# Substitutions in a minibinder against HmoA

The target was the heme-degrading monooxygenase HmoA from Thermomonosporaceae.

Target sequence: MAQVKVSARDTSQRSEIRVLVYLREPEGERGVIAEAYGRARELLEGTPGLRGDQLLRSVTDPRRFTLVMEWESRRAYAAWEKAHRERGHRSPLRPYQDRERPGGHYEVFALAAGRTFRQGDAVGVSP

Starting minibinder: SPELSLRQMLSELAYALKSPAGREAFAEFMAREAANGSRGGPEGFRRRLRRFLDELPYNEDEAPF

The two are predicted to dock like this:
């Protein structure tokens, strides 16, 4: 018999979060989003609860990009997000948000399921 | 080029002007520009507009980063 139960609310606040920010490269300005992401990483360095970030580029529309932010918990993301919006943070990626995207230019997901396959030792794949 | 940079900033401004808060902030910016006259010419204006856009608070519906 478990000695302590975690409430459903507490479990929800511990869920890992993925934030997808949709971006669009202006015509004729190749590489600006990748360059801006390099600067954005410096701003995100050391952020409590941020486990990682990645910049994705659409295979079928190379001008579309997505910033993925990996948060350890809903609580950590909510605290950061509130403070970040209030301070008027100057993200280098803000100019490139795809503000006219149907369905919105960002989404927030709770991690519902997932797994990571073990890397093969003989292949030597590096991060 | 300065022309491409200005077009990008105008696109950002157009988005900001979709909200009452953005319109109010821009009206205040333009009032200061009128009081400033032509100080620094087009380059001065462009620099101040860039700073204005960089310092705008995020809207509730805007992506947080």
């Amino acid at each position: 018999m478990a000695q302590v139960k975690v409430s459903a609310r507490d479990t929800s606040q511990r869920s890992e979060i993925r934030v997808l920010v949709y971006l669009r490269e202006p015509e004729g300005e190749r590489g600006v989003i990748a360059e801006a992401y390099g600067r954005a990483r410096e701003l995100l360095e050391g952020t409590p609860g941020l486990r990682g970030d990645q910049l994705l580029r659409s295979v079928t529309d190379p001008r579309r990009f997505t910033l993925v932010m990996e948060w350890e918990s809903r609580r950590a993301y909510a605290a950061w997000e509130k403070a970040h919006r209030e301070r008027g943070h100057r993200s280098p990626l803000r100019p490139y948000q795809d503000r006219e995207r149907p369905g919105g230019h960002y989404e927030v997901f709770a991690l519902a399921a997932g797994r990571t396959f073990r890397q093969g030792d003989a292949v030597g794949v590096s991060p | 080029s300065p022309e491409l940079s200005l077009r990008q900033m105008l696109s950002e401004l157009a988005y900001a002007l979709k909200s009452p808060a953005g319109r109010e902030a821009f009206a205040e910016f333009m009032a200061r520009e009128a009081a400033n006259g032509s100080r620094g010419g087009p380059e001065g204006f462009r620099r101040r507009l860039r700073r204005f856009l960089d310092e705008l608070p995020y809207n509730e519906d805007e992506a947080p980063f």

Every structure and binding outcome described here was computed, not measured.

## The binder's first helix and C-terminal tail

The first mutant, Q8E with Y58F, was predicted to diminish binding. The binder's Gln8 had rested on target Tyr96, while its Tyr58 lay against target His84, Arg85 and Arg94 and hydrogen-bonded to the backbone of His89 and Ser91. The mutant could not be placed reliably. Phenylalanine lacks tyrosine's hydroxyl, a plausible cost, although the new charge at position 8 may also have mattered.

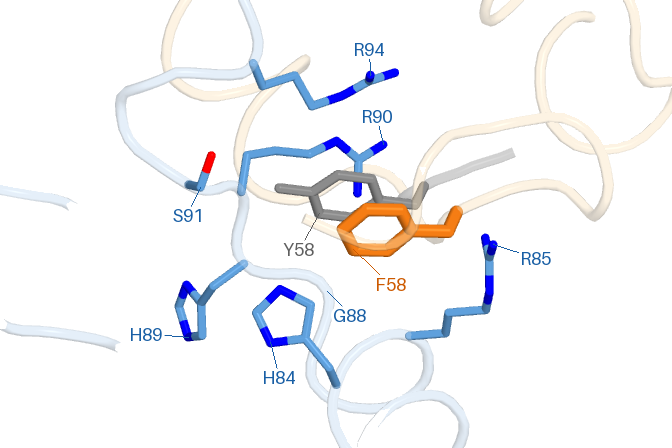
Y58F near target His84, His89, Ser91 and Arg94, with the old side chain in gray, the new one in orange and target residues in blue. Here and below, any dashes link polar atoms that lie close in one sampled model; the text goes by what most predictions agree on, which may be fewer bonds.

With E12Q, Y15F and E62R, predicted affinity fell. The binder's Glu12 had touched target Pro95, its Tyr15 had leaned on Arg99 and His105, and its Glu62 had formed salt bridges with Arg94 and Arg99. No dependable pose emerged. Putting a positive charge beside those target arginines was the likeliest problem.

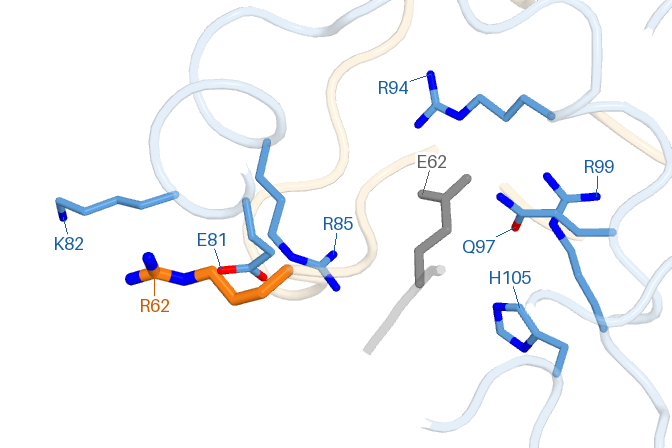
E62R, with the mutant laid onto the earlier design's pose, near target Arg85, Arg94 and Arg99.

The combination of S5P, S11F and A63I was predicted to be neutral and was not kept. Two binder positions without steady contacts gained them: Pro5 met target Pro26, and Phe11 met Arg99 and Glu100. However, the binder's Ile63 reached target Trp80 while giving up the alanine's contact with Val21 and its backbone hydrogen bonds to Gln97 and His105. Gains and losses may have cancelled.

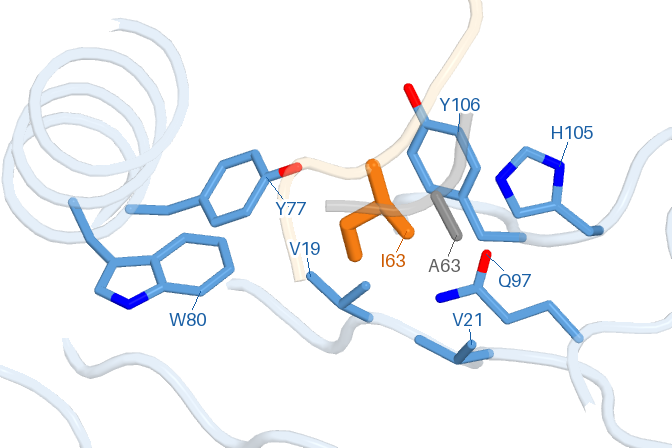
A63I among target Val21, Tyr77, Trp80 and Tyr106.

A mutant carrying E60Q, E62D and A63G was expected to be a weaker binder, and its position on the target was uncertain. The binder's Glu60 had only grazed the target. Aspartate at 62 kept the charge but shortened its reach toward the target's arginines, and glycine at 63 removed the methyl group beside target Val21 and Tyr106. Either could have loosened the tail.

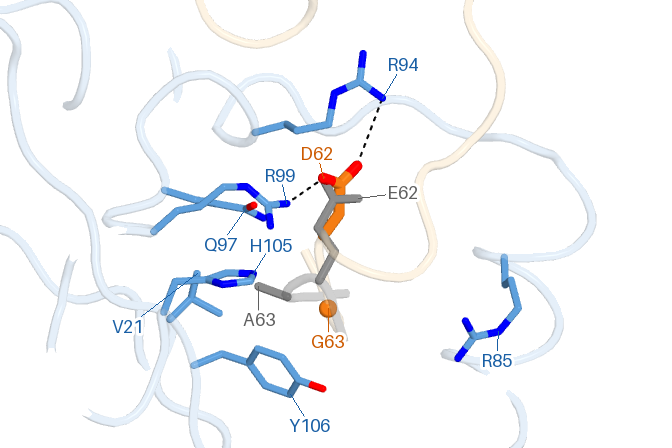
E62D and A63G near target Val21, Arg94, Arg99 and Tyr106.

## Around the target's Arg94

E12W together with N59R was predicted to boost binding, and this mutant became the working design. Where the binder's Glu12 had touched only target Pro95, Trp12 spread across Arg94, Pro95 and Arg99. A broad aromatic ring suits both proline rings and the flat ends of arginines. The binder's Arg59 simply kept the backbone hydrogen bond to target Arg85, so tryptophan seemed the likelier contributor, though it was not tested alone.

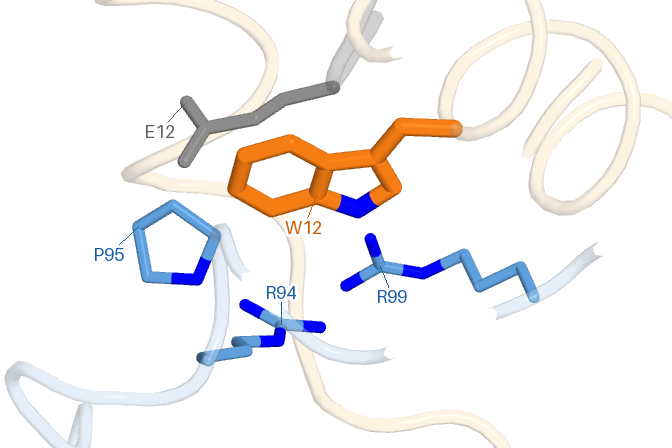
E12W beside target Arg94, Pro95 and Arg99.

Predicted binding was much weaker with S11F, L56R and E62M, and the modelled complex was unreliable. The binder's Ser11 had touched target Glu100, and its Leu56 had hydrogen-bonded to Arg94 through the backbone. Methionine at 62 could not replace the salt bridge to Arg94, and arginine at 56 added positive charge near the same target residue, so both were suspects.

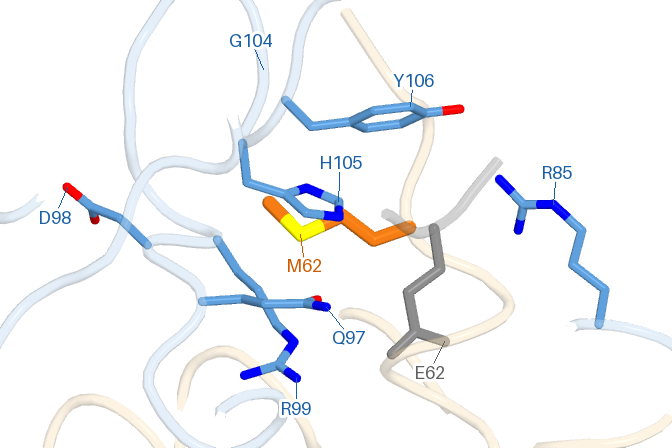
E62M, with the mutant laid onto the earlier design's pose, near target Arg85, Gln97, Arg99 and His105.

On its own, E62N was predicted to be strongly deleterious. The binder's Glu62 had paired with target Arg94 and made a backbone hydrogen bond to Arg85, whereas the asparagine mutant had no trustworthy pose. This single substitution showed how much the predictions depended on the glutamate. Asparagine is both shorter and uncharged, so reach and charge could not be separated.

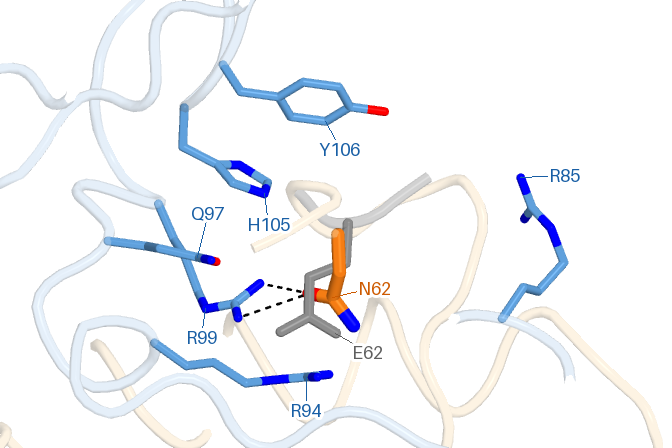
E62N near target Arg85, Arg94 and Arg99.

## The two ends of the binder

Predicted affinity rose with S5P alone, and the substitution joined the working design. The binder's Ser5 had just brushed target Pro26, but Pro5 settled against both Pro26 and Glu29. Proline offers a small nonpolar surface and may have stiffened the approach to the first helix. Its earlier appearance in a neutral mutant suggested that the benefit depended on the surrounding sequence.

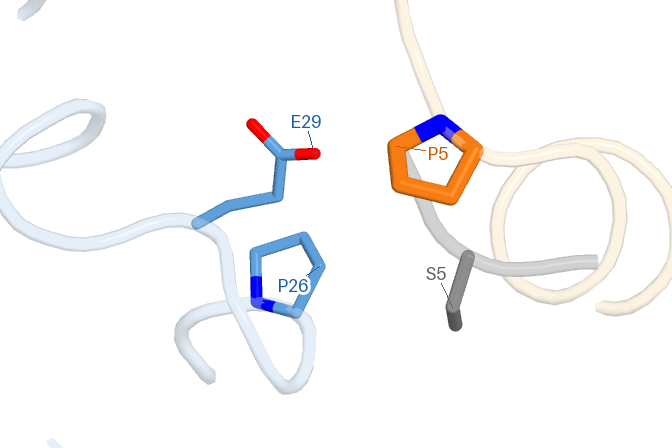
S5P beside target Pro26 and Glu29.

S11F paired with F65I was expected to give a far weaker binder, for which no convincing pose was found. The binder's Ser11 had hydrogen-bonded to target Glu100, and its terminal Phe65 had filled a pocket lined by target Ala40, Leu44, Leu67, Trp80 and Leu93. The smaller, branched isoleucine probably filled it poorly. Since S11F had already appeared in a neutral mutant, suspicion fell mainly on position 65.

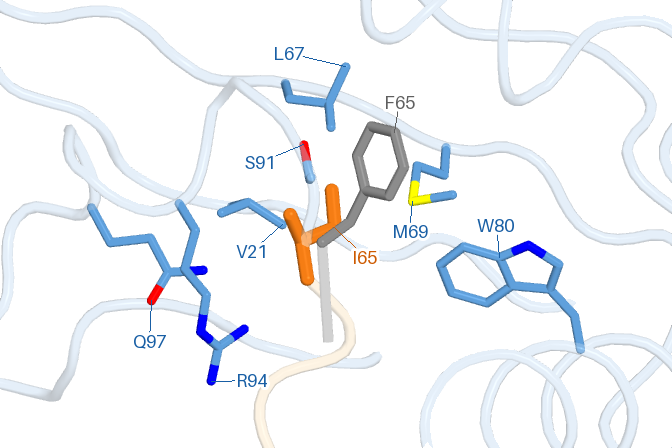
F65I among target Val21, Leu67, Met69 and Trp80.

R50Y, E55Y and E62Q were together predicted to diminish binding sharply. In the binder's third helix, Arg50 had hardly reached target Pro95, and Glu55 had rested on Arg90. The mutant could not be positioned with confidence. Glutamine kept the length of the binder's Glu62 but not the charge that paired with target Arg94 and Arg99, which hinted that charge mattered, although the tyrosines may have shared the blame.

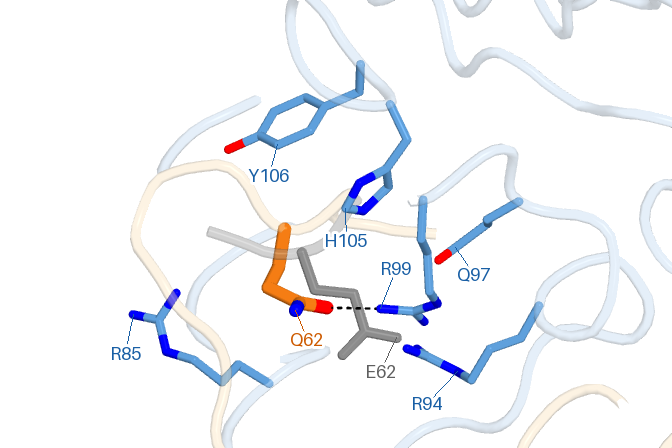
E62Q near target Arg94, Gln97 and Arg99.

S1M left predicted affinity essentially unchanged and was set aside. Neither serine nor methionine at the binder's first position held a steady contact with the target, consistent with an exposed chain end.

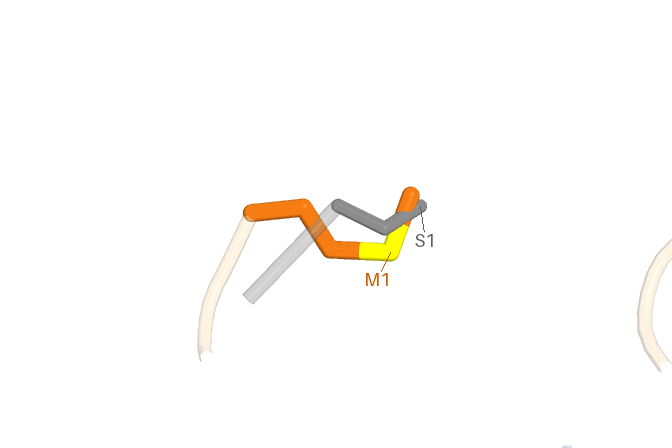
S1M, with no target residue close enough to be drawn.

The mutant combining Q8M, S11F and A63I was expected to be a stronger binder and became the working design. The binder's Met8 lay against target Pro26 and Tyr96, giving up glutamine's hydrogen bond to the Pro95 backbone. Its Phe11 traded a hydrogen bond to target Glu100 for packing against Arg99 and Glu100. Its Ile63 kept the alanine's contacts with target Val21 and Tyr106 and added Tyr77 and Trp80.

Better nonpolar coverage was a reasonable explanation, but no single substitution could take the credit. S11F and A63I had earlier been part of a neutral mutant, so Met8 or the changed background may have made the difference.

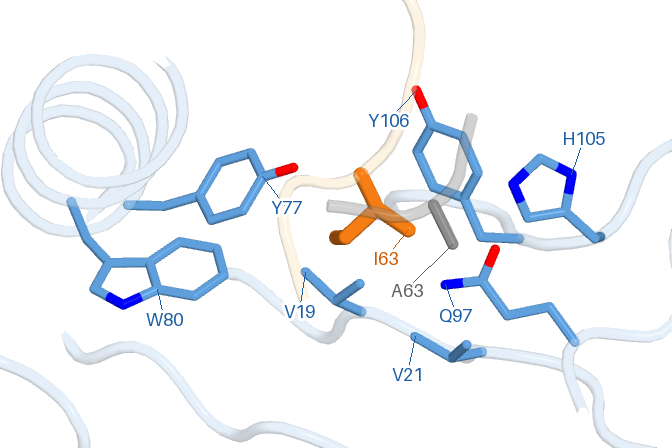
A63I surrounded by target Val21, Tyr77, Trp80 and Tyr106.

## The target's arginine-rich face and the neighboring pocket

With W12E and E60D, predicted affinity fell steeply. The binder's Trp12 had covered target Arg94, Pro95 and Arg99, but glutamate made only glancing contact with Arg94 and Pro95. The binder's Asp60 also lacked the backbone hydrogen bond that Glu60 had made to target Arg85. Despite the nearby arginines, position 12 appeared to need a broad surface more than a negative charge.

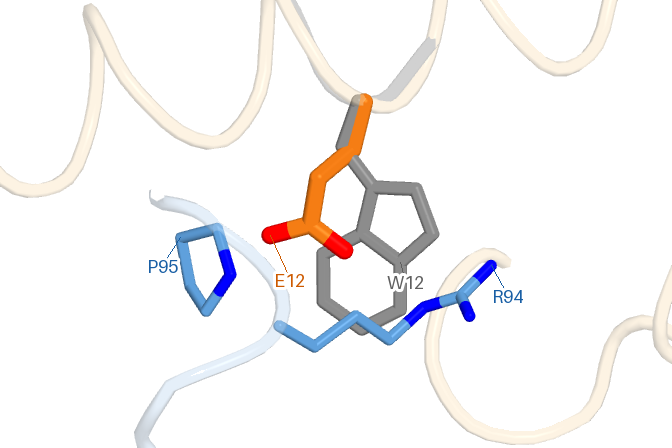
W12E, with the old binder laid onto the new pose, beside target Arg94 and Pro95.

Y15H with D54N was predicted to be neutral, so the working design stayed as it was. The binder's His15 kept tyrosine's contact with target Arg99 but lost His105. Its Asn54 made backbone hydrogen bonds to target Arg90 and Arg94, which the aspartate had only skimmed. These small shifts may have offset each other.

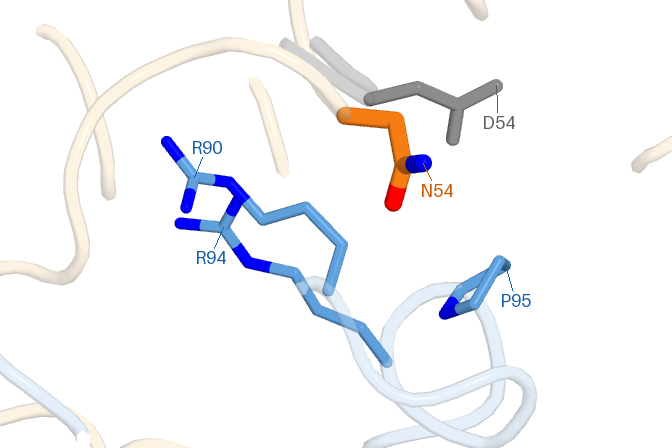
D54N near target Arg90, Arg94 and Pro95.

The set P5F, P57Y and I63E was predicted to be highly deleterious and gave no credible pose. The binder's Pro5 had sat on target Pro26, and its Pro57 had hydrogen-bonded to Arg94 through the backbone. Replacing both could have relaxed useful constraints on the chain. Glutamate at 63 also put a charge where isoleucine had met target Val21, Tyr77, Trp80 and Tyr106, probably an expensive place to bury one.

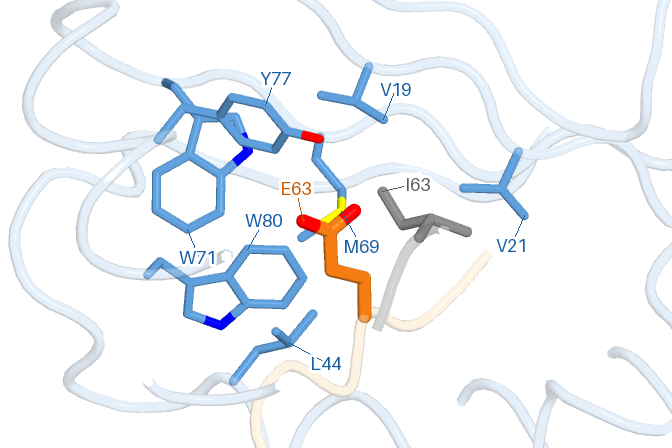
I63E, with the mutant laid onto the earlier design's pose, among target Val21, Tyr77 and Trp80.

Predicted binding was far weaker for W12Y with Y58L. The binder's Tyr12 still touched target Pro95 and Arg99 but missed Arg94. Its Leu58 kept only Arg94, losing tyrosine's packing on target His89 and Arg90 and its hydrogen bonds to the His89 and Ser91 backbone. Further along, the binder's Ile63 lost contact with target Val21 and Tyr77, suggesting that the disturbance spread down the tail.

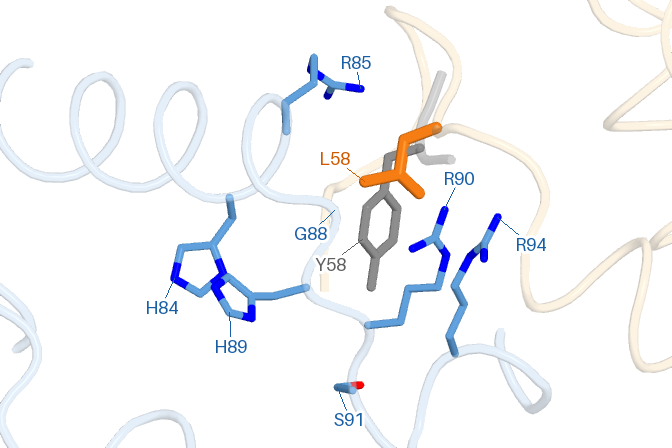
Y58L near target His89, Arg90, Ser91 and Arg94.

W12E combined with Y58P was also expected to make a much weaker binder, this time without a reliable pose. The substitutions removed the binder's rings on target Arg94, Pro95 and Arg99 and along His89 and Arg90. Proline could not supply tyrosine's hydrogen bonds and may have bent the tail unfavorably.

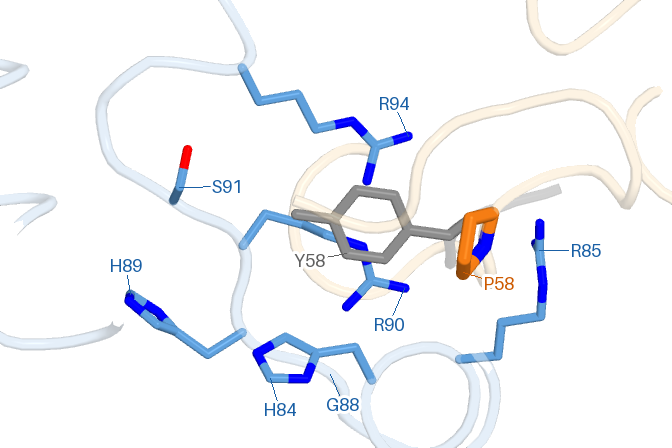
Y58P near target His89, Arg90, Ser91 and Arg94.

## The target's Arg99 and the binder's tail

S1M, Y15H and E43A were jointly predicted to be beneficial, and all were carried into the working design. The binder's His15 stayed against target Arg99 and added a hydrogen bond to its backbone, while losing the contact with His105. Binder positions 1 and 43 had no steady target contacts before or after. The new hydrogen bond may have helped, but S1M and Y15H had each appeared in neutral mutants, and the contacts did not fully explain the gain.

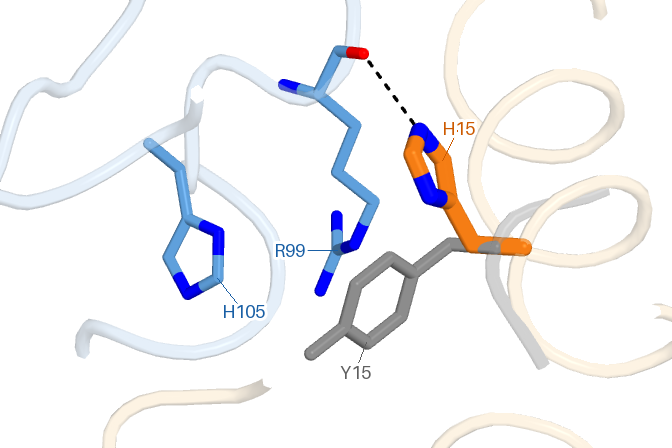
Y15H beside target Arg99 and His105.

P57L with I63F was predicted to diminish binding greatly, leaving the pose uncertain. The binder's Pro57 had made a backbone hydrogen bond to target Arg94, and its Ile63 had nestled among Val21, Tyr77, Trp80 and Tyr106. Phenylalanine may have been too bulky for that space, or losing the proline may have changed the tail's shape.

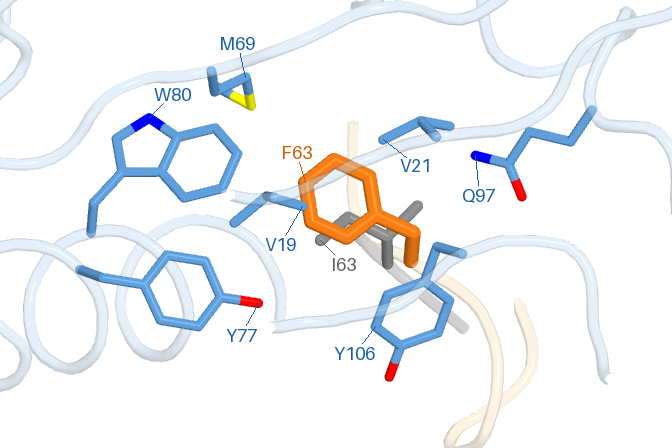
I63F among target Val21, Tyr77, Trp80 and Tyr106.

## What HmoA wants from a binder

The best design carried S1M, S5P, Q8M, S11F, E12W, Y15H, E43A, N59R and A63I. Its predicted binding was far stronger than that of the starting design, and its interface was modelled with confidence.

Best design: MPELPLRMMLFWLAHALKSPAGREAFAEFMAREAANGSRGGPAGFRRRLRRFLDELPYREDEIPF

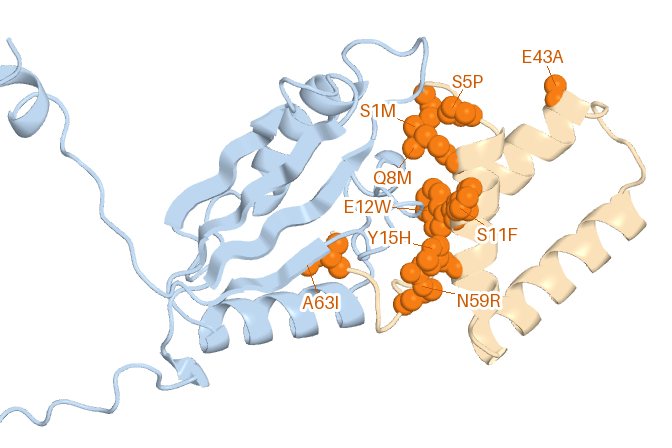
The whole final complex, with the target in pale blue, the binder in pale orange and side chains that differ from the start as orange spheres.

In the binder's tail, the predictions favored phenylalanine at 65 for the target pocket formed by Leu44, Leu67 and Trp80, and a modest aliphatic side chain at 63 against Val21 and Tyr106. They favored glutamate at 62, paired with target Arg94, and tyrosine at 58, able both to pack and to hydrogen-bond to the target backbone around Ser91.

At the binder's other end, they favored proline at 5 on target Pro26 and tryptophan at 12 across Arg94, Pro95 and Arg99. Methionine at 8, phenylalanine at 11 and histidine at 15 extended this surface from target Tyr96 to Glu100. Only the effects of Pro5 and Glu62 were isolated at the interface, so the other preferences remained inferences from combined substitutions.

The predictions argued against shortening, neutralizing or reversing the charge of the binder's Glu62, replacing its Pro57 or Tyr58, and shrinking its Trp12 or Phe65. They also disfavored mutants with glycine, glutamate or phenylalanine at binder position 63.